The target was phosphinothricin N-acetyltransferase from Vibrionaceae.

Target sequence: MTIRAVQAGDLPAINDIYNHYVRETSITFDYEPWSIERRQAWLQKLAENEDYYHVLVKENEHGQVIGFAYNSEFREKQAYKVSSEITIYLHPELRAKGLGSELFQALLDKMVASPISRAYSVITLPNPASLKLHEKFGFQQVGLLTDVGYKFDQYHSVAILEKTTL

Starting minibinder sequence: GPTEEQIRRREAAIARAEALIEELEAMGMKGQAQLLRSLLELFEDFIDERDPNDAVEDVREELERFLAELERQAEAARRQ

Modelled complex:
């Protein structure tokens, strides 16, 4: 099993993973599945700042993408560029032992080598697995936004987690 | 290392989670089942990766709290 940088050929598999969570969960607040064109634009945008942003995938022994992780712009204004939001998604059915920890560590290693000094995660609650995984990697909760999102006829709160990456 | 009682409690929590995941899926509570499965897998990873014993016990306690909450939700759904 191999963690590596994304390739353009991975984008359909990345979309299949992400769009499952769009359709089936409130883990992401997107309502509509992403088109492949939107995913291509997303990758192009991240590549404009390749010293800051990284997209990693994990393959199983059959060459299937079973998870991806990336960091991205935290907020638009230039002063925020030293901070980044991280995002990790695992294939809902194709599983591997320790996959979440491996992707998380690999992404953090890339960020420590970059100009980024703060990492943020925005986690829809409840999600105790994600909270415990972030805690394992040294994140601390710095905020709670109560009932900030609405999806599937329910309000959802999010936790904001933070880690220094220097 | 874990005590024999801690080993038994870990095994019991895993079995309880596996059973509840099946029940939640059968009831159409797929999102809840997915969240529980993710926590169970993390717990098993903590055990297998030789994380400190107190960290493994902390995740077991979180798993048991989440199980209790989801069991209440499942029971409420059955009564409707």
């Amino acid at each position: 099993m191999t963690i590596r940088a994304v390739q353009a050929g991975d984008l359909p598999a990345i979309n299949d993973i992400y769009n499952h969570y769009v359709r089936e969960t409130s883990i992401t607040f997107d309502y509509e599945p992403w088109s492949i064109e939107r995913r291509q634009a997303w990758l192009q945008k991240l590549a404009e700042n390749e010293d800051y942003y990284h997209v990693l995938v994990k393959e199983n022994e059959h060459g299937q993408v079973i998870g991806f992780a990336y960091n991205s712009e935290f907020r638009e204004k230039q002063a925020y560029k030293v901070s980044s939001e991280i995002t990790i998604y695992l294939h809902p059915e194709l599983r591997a032992k320790g996959l979440g920890s491996e992707l998380f560590q690999a992404l953090l290693d890339k960020m420590v080598a970059s100009p980024i000094s703060r990492a943020y995660s925005v986690i829809t609650l409840p999600n105790p697995a994600s909270l415990k995984l972030h805690e394992k990697f040294g994140f601390q909760q710095v905020g709670l936004l109560t009932d900030v999102g609405y999806k599937f006829d329910q309000y959802h709160s999010v936790a904001i987690l933070e880690k220094t990456t220097l | 290392g874990p005590t024999e009682e801690q080993i038994r409690r870990r095994e019991a929590a895993i079995a309880r989670a596996e059973a509840l995941i099946e029940e939640l899926e059968a009831m159409g509570m797929k999102g809840q089942a997915q969240l529980l499965r993710s926590l169970l897998e993390l717990f098993e990873d903590f055990i297998d990766e030789r994380d400190p014993n107190d960290a493994v016990e902390d995740v077991r306690e979180e798993l048991e709290r989440f199980l209790a909450e989801l069991e209440r939700q499942a029971e409420a759904a059955r009564r409707q």

All structures and binding effects described here were predicted by computation, not measured.

## Mutant 1

The first binder mutations were E to D at position 41, in helix 2, and A to K at position 77, in helix 3. E41 had lain against target R95 in a salt bridge, while A77 had no stable contact. Computed binding went up sharply, making this the baseline. The shorter D41 kept the bridge without the packing, and K77 stayed off the target, so the contacts left the gain unexplained.

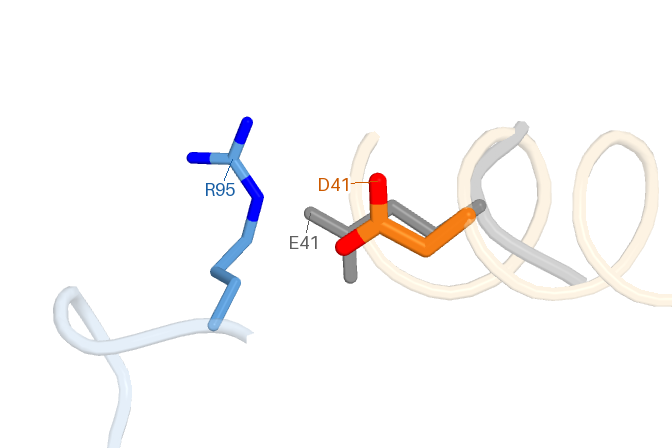
E to D at position 41 beside target R95, with the old side chain gray, the new one orange and the target blue. Dashes in these pictures mark polar contacts in a single prediction; the text follows the consensus of the predictions, so the two can differ.

## Mutant 2

L to K at position 35 and L to A at position 42 altered helix 2, where L35 had touched target N127 and L42 had nestled against target A129, K132 and L133. Predicted affinity decreased greatly. No reliable pose emerged, perhaps because a charge and a small methyl group were poor substitutes for leucine packing.

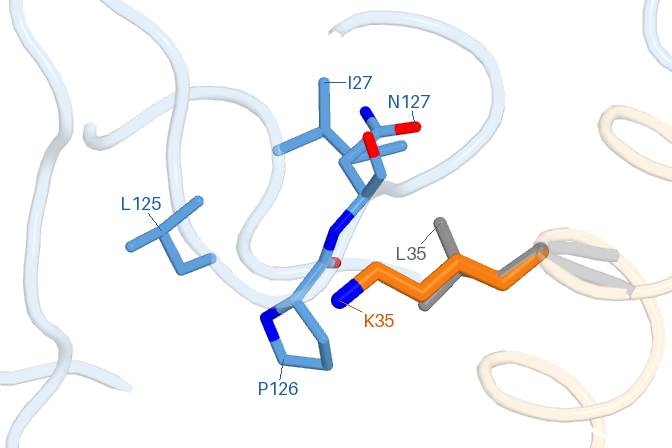
L to K at position 35, overlaid on the baseline pose near target P126 and N127.

## Mutant 3

L to M at position 42 changed the same packed leucine, while E to W at position 49 replaced a salt-bridge partner of target K136. The mutant was far inferior by the score and could not be placed with confidence. Methionine's flexibility, the lost charge or tryptophan's bulk could have been responsible.

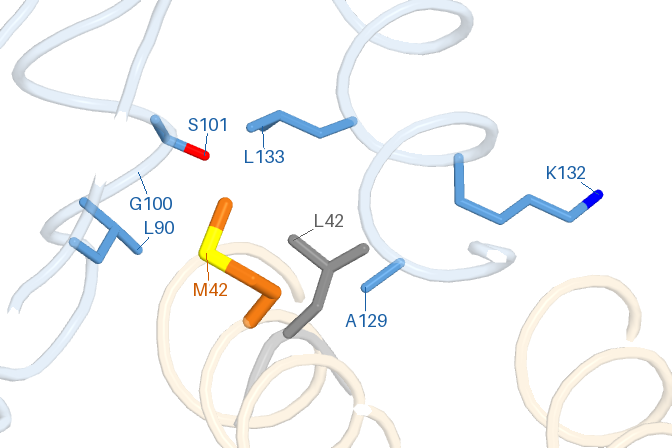
L to M at position 42, overlaid on the baseline pose near target A129, K132 and L133.

## Mutant 4

E to T at position 49 and D to Q at loop position 51 neutralized two acids that had paired with target K136. Computed binding went down. T49 made no lasting contact and Q51 only grazed that lysine, suggesting that polarity alone could not replace negative charge.

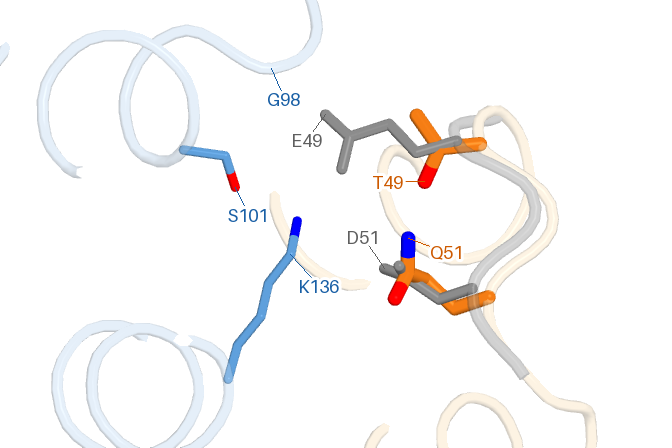
E to T at position 49 and D to Q at position 51, near target G98, S101 and K136.

## Mutant 5

Helix 2 received G to N at position 31, L to Q at position 35 and S to M at position 38. G31 and S38 had brushed target E24 and A129 respectively, and L35 had rested on target N127. This mutant underperformed in silico. N31 skimmed target E24 and T25, Q35 hydrogen-bonded to the target backbone at P126, and M38 met target Y21. These contacts may not have repaid the loss of leucine.

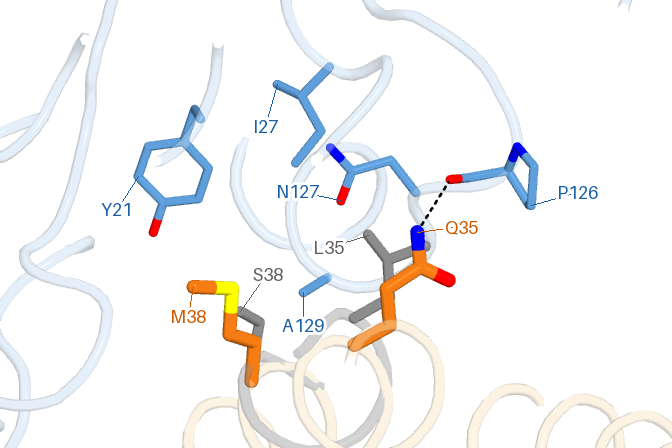
L to Q at position 35 and S to M at position 38, near target Y21, P126 and N127.

## Mutant 6

G to H at position 31 and L to H at position 35 again changed the neighbors of target E24 and N127. Predicted affinity decreased steeply, and the pose was uncertain. Two polar rings may have fitted poorly where glycine and leucine had sat.

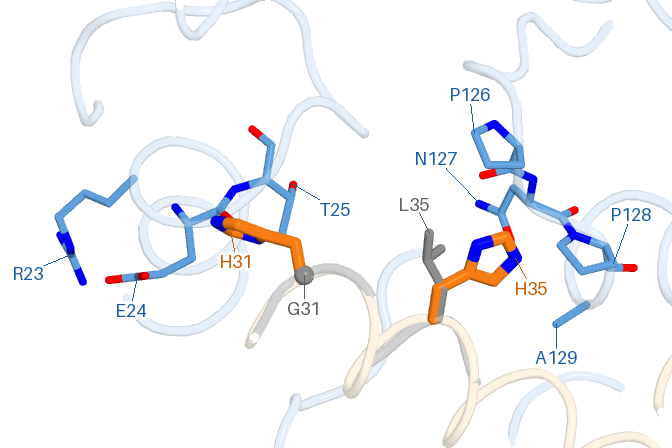
G to H at position 31 and L to H at position 35, overlaid on the baseline pose near target E24 and N127.

## Mutant 7

This mutant combined R to L at position 37, D to M at position 45 and E to D at position 49. R37 had pressed against the like-charged target R95, D45 had hydrogen-bonded to the backbone of target G98, and E49 had paired with target K136. Computed binding went far down. L37 still touched target R95, M45 spread over target G98, S101 and K136, and binder E44 reached target K97, but D49 hardly reached its lysine. Added packing apparently could not replace the hydrogen bond and salt bridge.

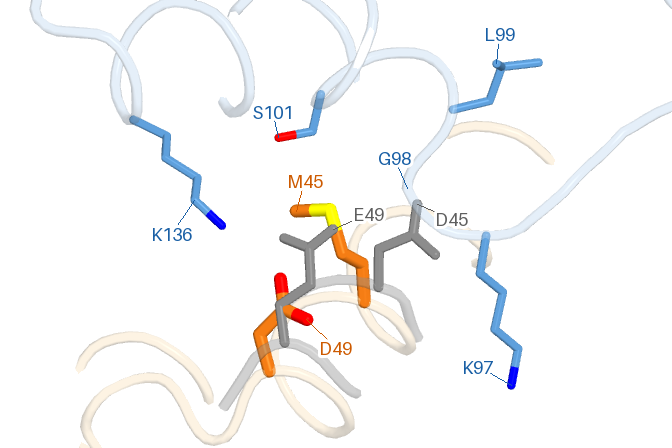
D to M at position 45 and E to D at position 49, near target G98, S101 and K136.

## Mutant 8

L to F at position 39 accompanied two helix 3 mutations, D to E at position 58 and E to K at position 62. L39 had covered target P128 and A129, D58 had bridged to target K132, and E62 had lain along target P128 and K132. The mutant underperformed heavily in silico, with no dependable pose. Plausible causes included crowding by phenylalanine and repulsion between binder K62 and target K132.

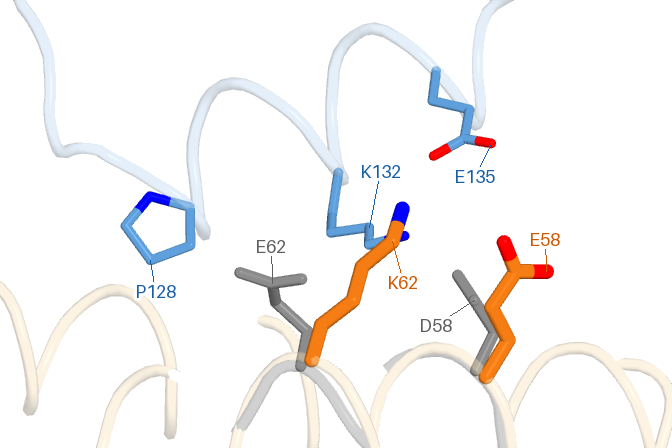
D to E at position 58 and E to K at position 62, overlaid on the baseline pose near target P128, K132 and E135.

## Mutant 9

L to K at position 35, S to W at position 38 and L to V at position 39 reshaped the helix face that had met target N127, P128 and A129. By the score, the result was much inferior. Its placement was unresolved, but charge, bulk and a shortened side chain may together have spoiled a close fit.

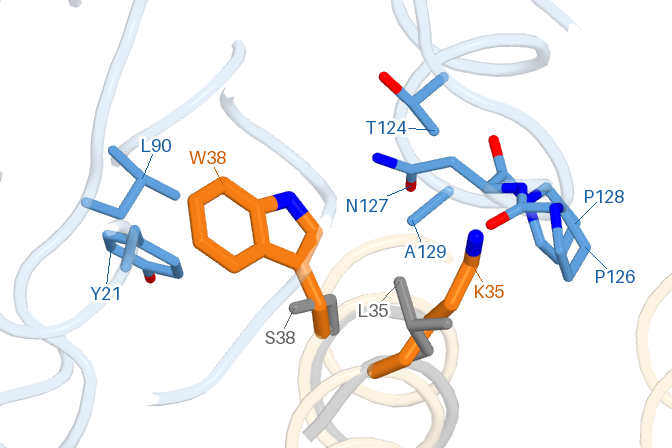
L to K at position 35 and S to W at position 38, overlaid on the baseline pose near target Y21, N127 and A129.

## Mutant 10

G to E at position 31 came with L to A at position 67. G31 had scarcely reached target E24, and L67, in helix 3, had no regular target partner. Predicted affinity increased, and this became the baseline. E31 lay against target T25 and hydrogen-bonded to the backbone of target S26, while A67 remained unengaged. The new hold on that loop was the likelier cause, although neither mutation was tested alone.

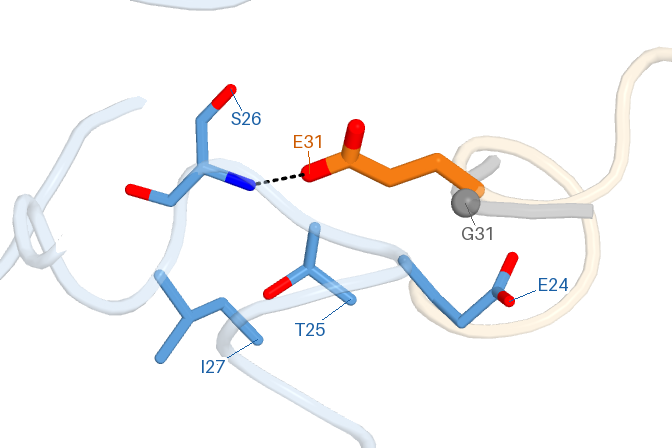
G to E at position 31, near target E24, T25, S26 and I27.

## Mutant 11

R to K at position 37 changed a neighbor of target R95, and D to Y at position 48 replaced the acid paired with target K97. Computed binding was about level, so the baseline stayed. K37 still held a positive charge near target R95, Y48 leaned on target K97, and binder E49 gained a hydrogen bond to target S101. The new contacts may have offset the lost bridge.

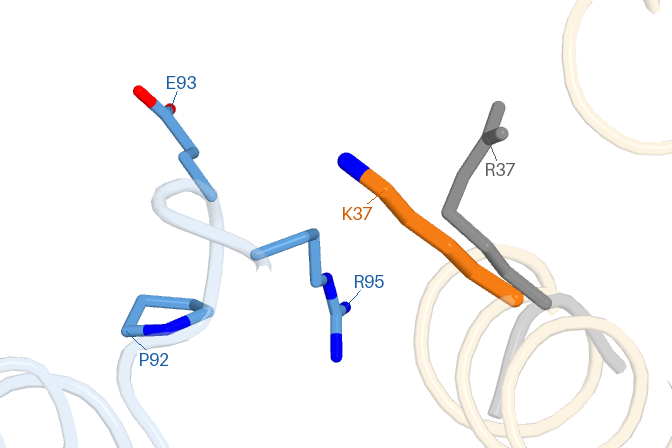
R to K at position 37, near target P92, E93 and R95.

## Mutant 12

D to L at position 41 and D to Y at position 45 replaced the acids that had held target R95 and the backbone of target G98. A large decrease in predicted affinity followed, with no trustworthy pose. As in mutant 7, a bulky replacement for D45 was a suspect, since small acids suit close approaches to a backbone.

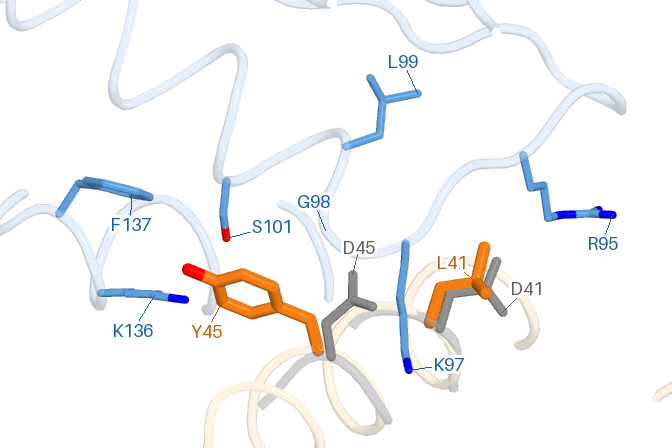
D to L at position 41 and D to Y at position 45, overlaid on the baseline pose near target R95, K97 and G98.

## Mutant 13

The mutations were F to I at position 46, D to L at position 58 and F to L at position 66. F46 had rested on target K136, D58 had paired with target K132, and F66 had covered target P126 and P128. Computed binding went down markedly. All three replacements made only glancing contact, though binder L35 picked up target P126. Losing both broad rings and a salt bridge probably loosened the interface.

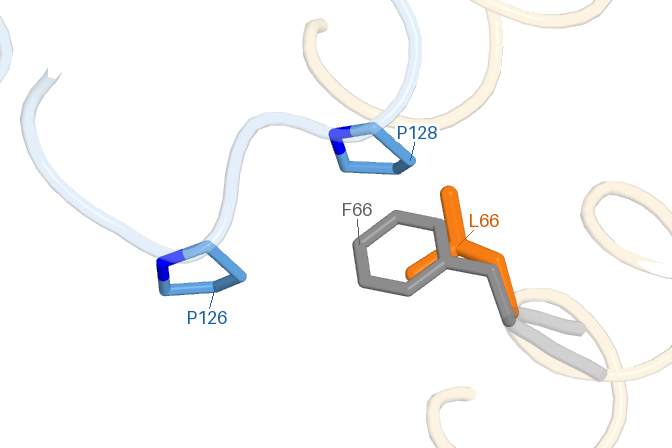
F to L at position 66, near target P126 and P128.

## Mutant 14

Q to L at position 34 was paired with E to L at position 62. Q34 had hydrogen-bonded to target Y21, and E62 had touched target P128 and K132. The mutant roughly tied in silico and was not kept. L34 packed against target Y21, and L62 retained the glutamate's neighbors. Target K132 gained contact with binder F46 but lost its bridge to binder D58, which also left the like-charged target E135. Gains and losses may have cancelled.

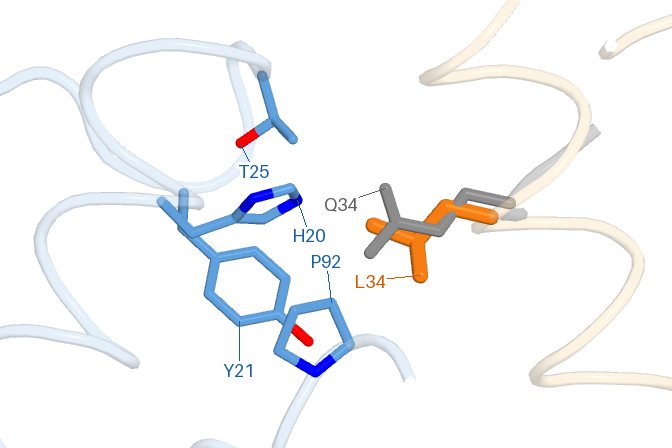
Q to L at position 34, near target H20, Y21, T25 and P92.

## Mutant 15

This mutant carried E to M at position 31, E to Y at position 49 and F to W at position 66. E31 had held target T25 and S26, E49 had bridged to target K136, and F66 had covered target P126 and P128. Predicted affinity decreased. W66 kept both prolines, but M31 disengaged and Y49 moved onto target S101. Binder L35 shifted from target N127 to the prolines, and binder Q34 lost its hydrogen bond. The missing polar interactions likely outweighed the new packing.

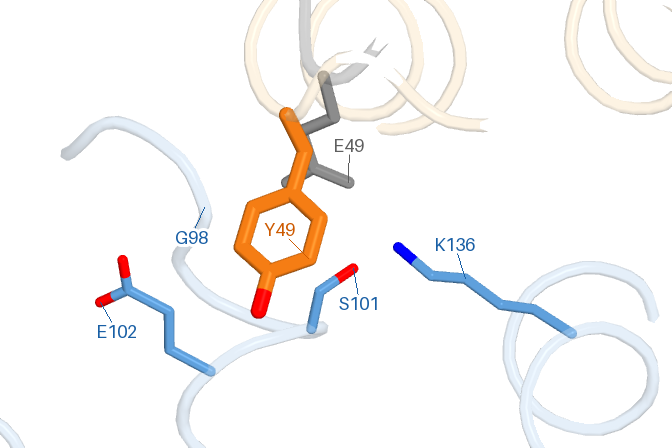
E to Y at position 49, near target S101 and K136.

## Mutant 16

D to M at position 41 replaced the salt-bridge partner of target R95, and L to I at position 42 altered the side chain against target A129, K132 and L133. Computed binding was essentially unchanged, and the baseline stood. M41 only brushed the target around R95, while I42 kept target A129 and L133. Binder D48 lost its bridge, but binder E44 formed one with target R95, possibly standing in for D41.

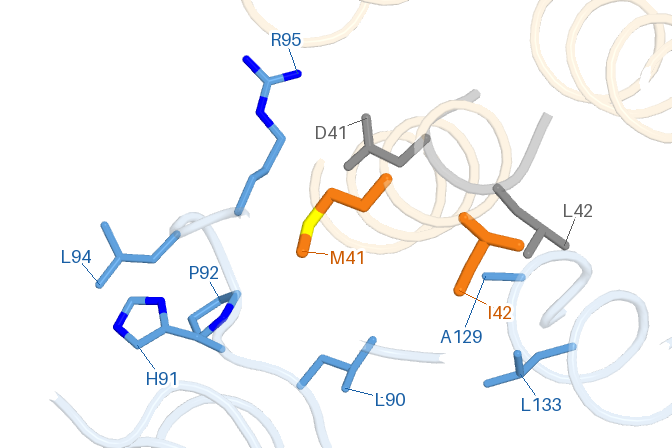
D to M at position 41 and L to I at position 42, near target R95, A129 and L133.

## Mutant 17

Q to L at position 34 returned, with F to M at position 46 and K to A at position 77. Q34 had hydrogen-bonded to target Y21, F46 had rested on target K136, and K77 had no stable contact. This mutant outperformed the baseline in silico and replaced it. L34 packed against target Y21 and P92, M46 only grazed target K136, and A77 stayed free. Leucine's nonpolar contacts plausibly helped, but it had also appeared in the neutral mutant 14, so the credit remained uncertain.

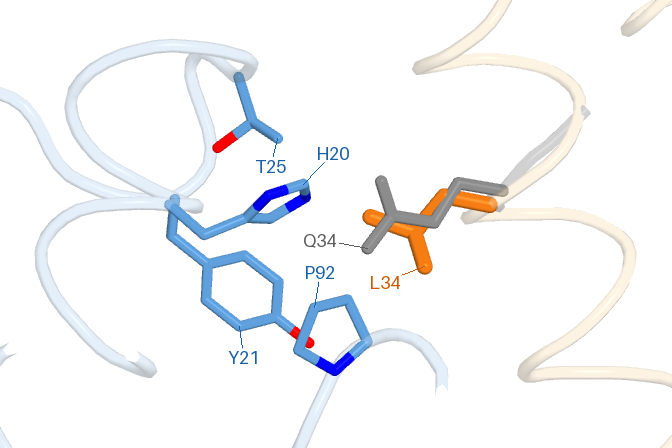
Q to L at position 34, beside target Y21 and P92.

## Mutant 18

D to E at position 51 lengthened the loop acid paired with target K136, and V to Y at position 59 enlarged a helix 3 residue touching target K132. The mutant was far inferior by the score. Y59 kept its neighbor, but E51 lost the salt bridge, suggesting that geometry mattered as well as charge. Tyrosine's bulk may also have hurt.

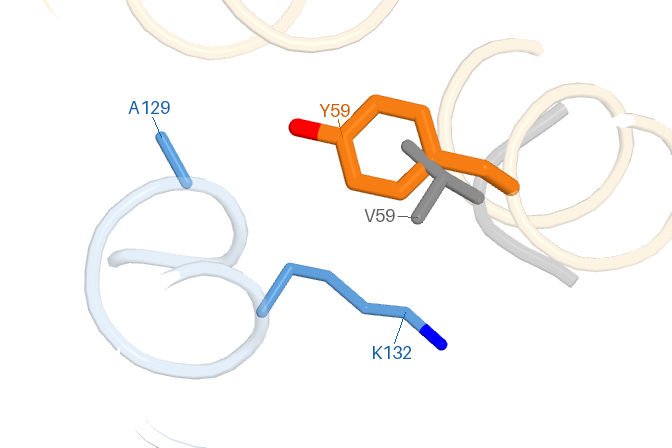
V to Y at position 59, near target A129 and K132.

## What the predictions favored

Mutant 17 was the best overall, with predicted affinity far above the start. It carried G to E at position 31, Q to L at position 34, E to D at position 41, F to M at position 46 and L to A at position 67.

Final sequence: GPTEEQIRRREAAIARAEALIEELEAMGMKEQALLLRSLLDLFEDMIDERDPNDAVEDVREELERFAAELERQAEAARRQ

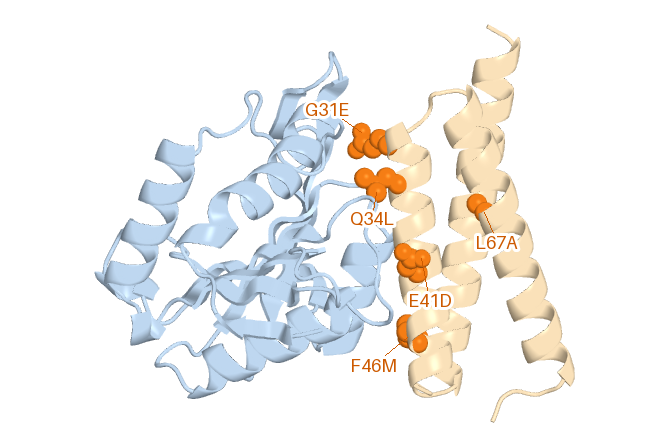
The final complex, with the target pale blue, the binder pale orange and side chains that differ from the start as orange spheres.

Because mutations always came in groups, each positional preference was an inference. The predictions favored a nonpolar face on binder helix 2: leucines at 34, 35, 39 and 42 against target Y21, P92, N127 to A129 and L133, with isoleucine tolerated at 42. From helix 3, aromatic F66 covered target P126 and P128.

Around that face, they favored acids with the appropriate reach. Binder E31 and D45 hydrogen-bonded to the target backbone at S26 and G98, D41 paired with target R95, and E49 and D51 paired with target K136. The bridges from binder positions 41, 48 and 58 seemed replaceable when other contacts formed.

The changes to avoid, by these predictions, were polar or charged residues at binder position 35, bulk at 45, neutralizing or resizing the acids at 49 and 51, resizing the leucines at 39 and 42, and adding positive charge beside target K132.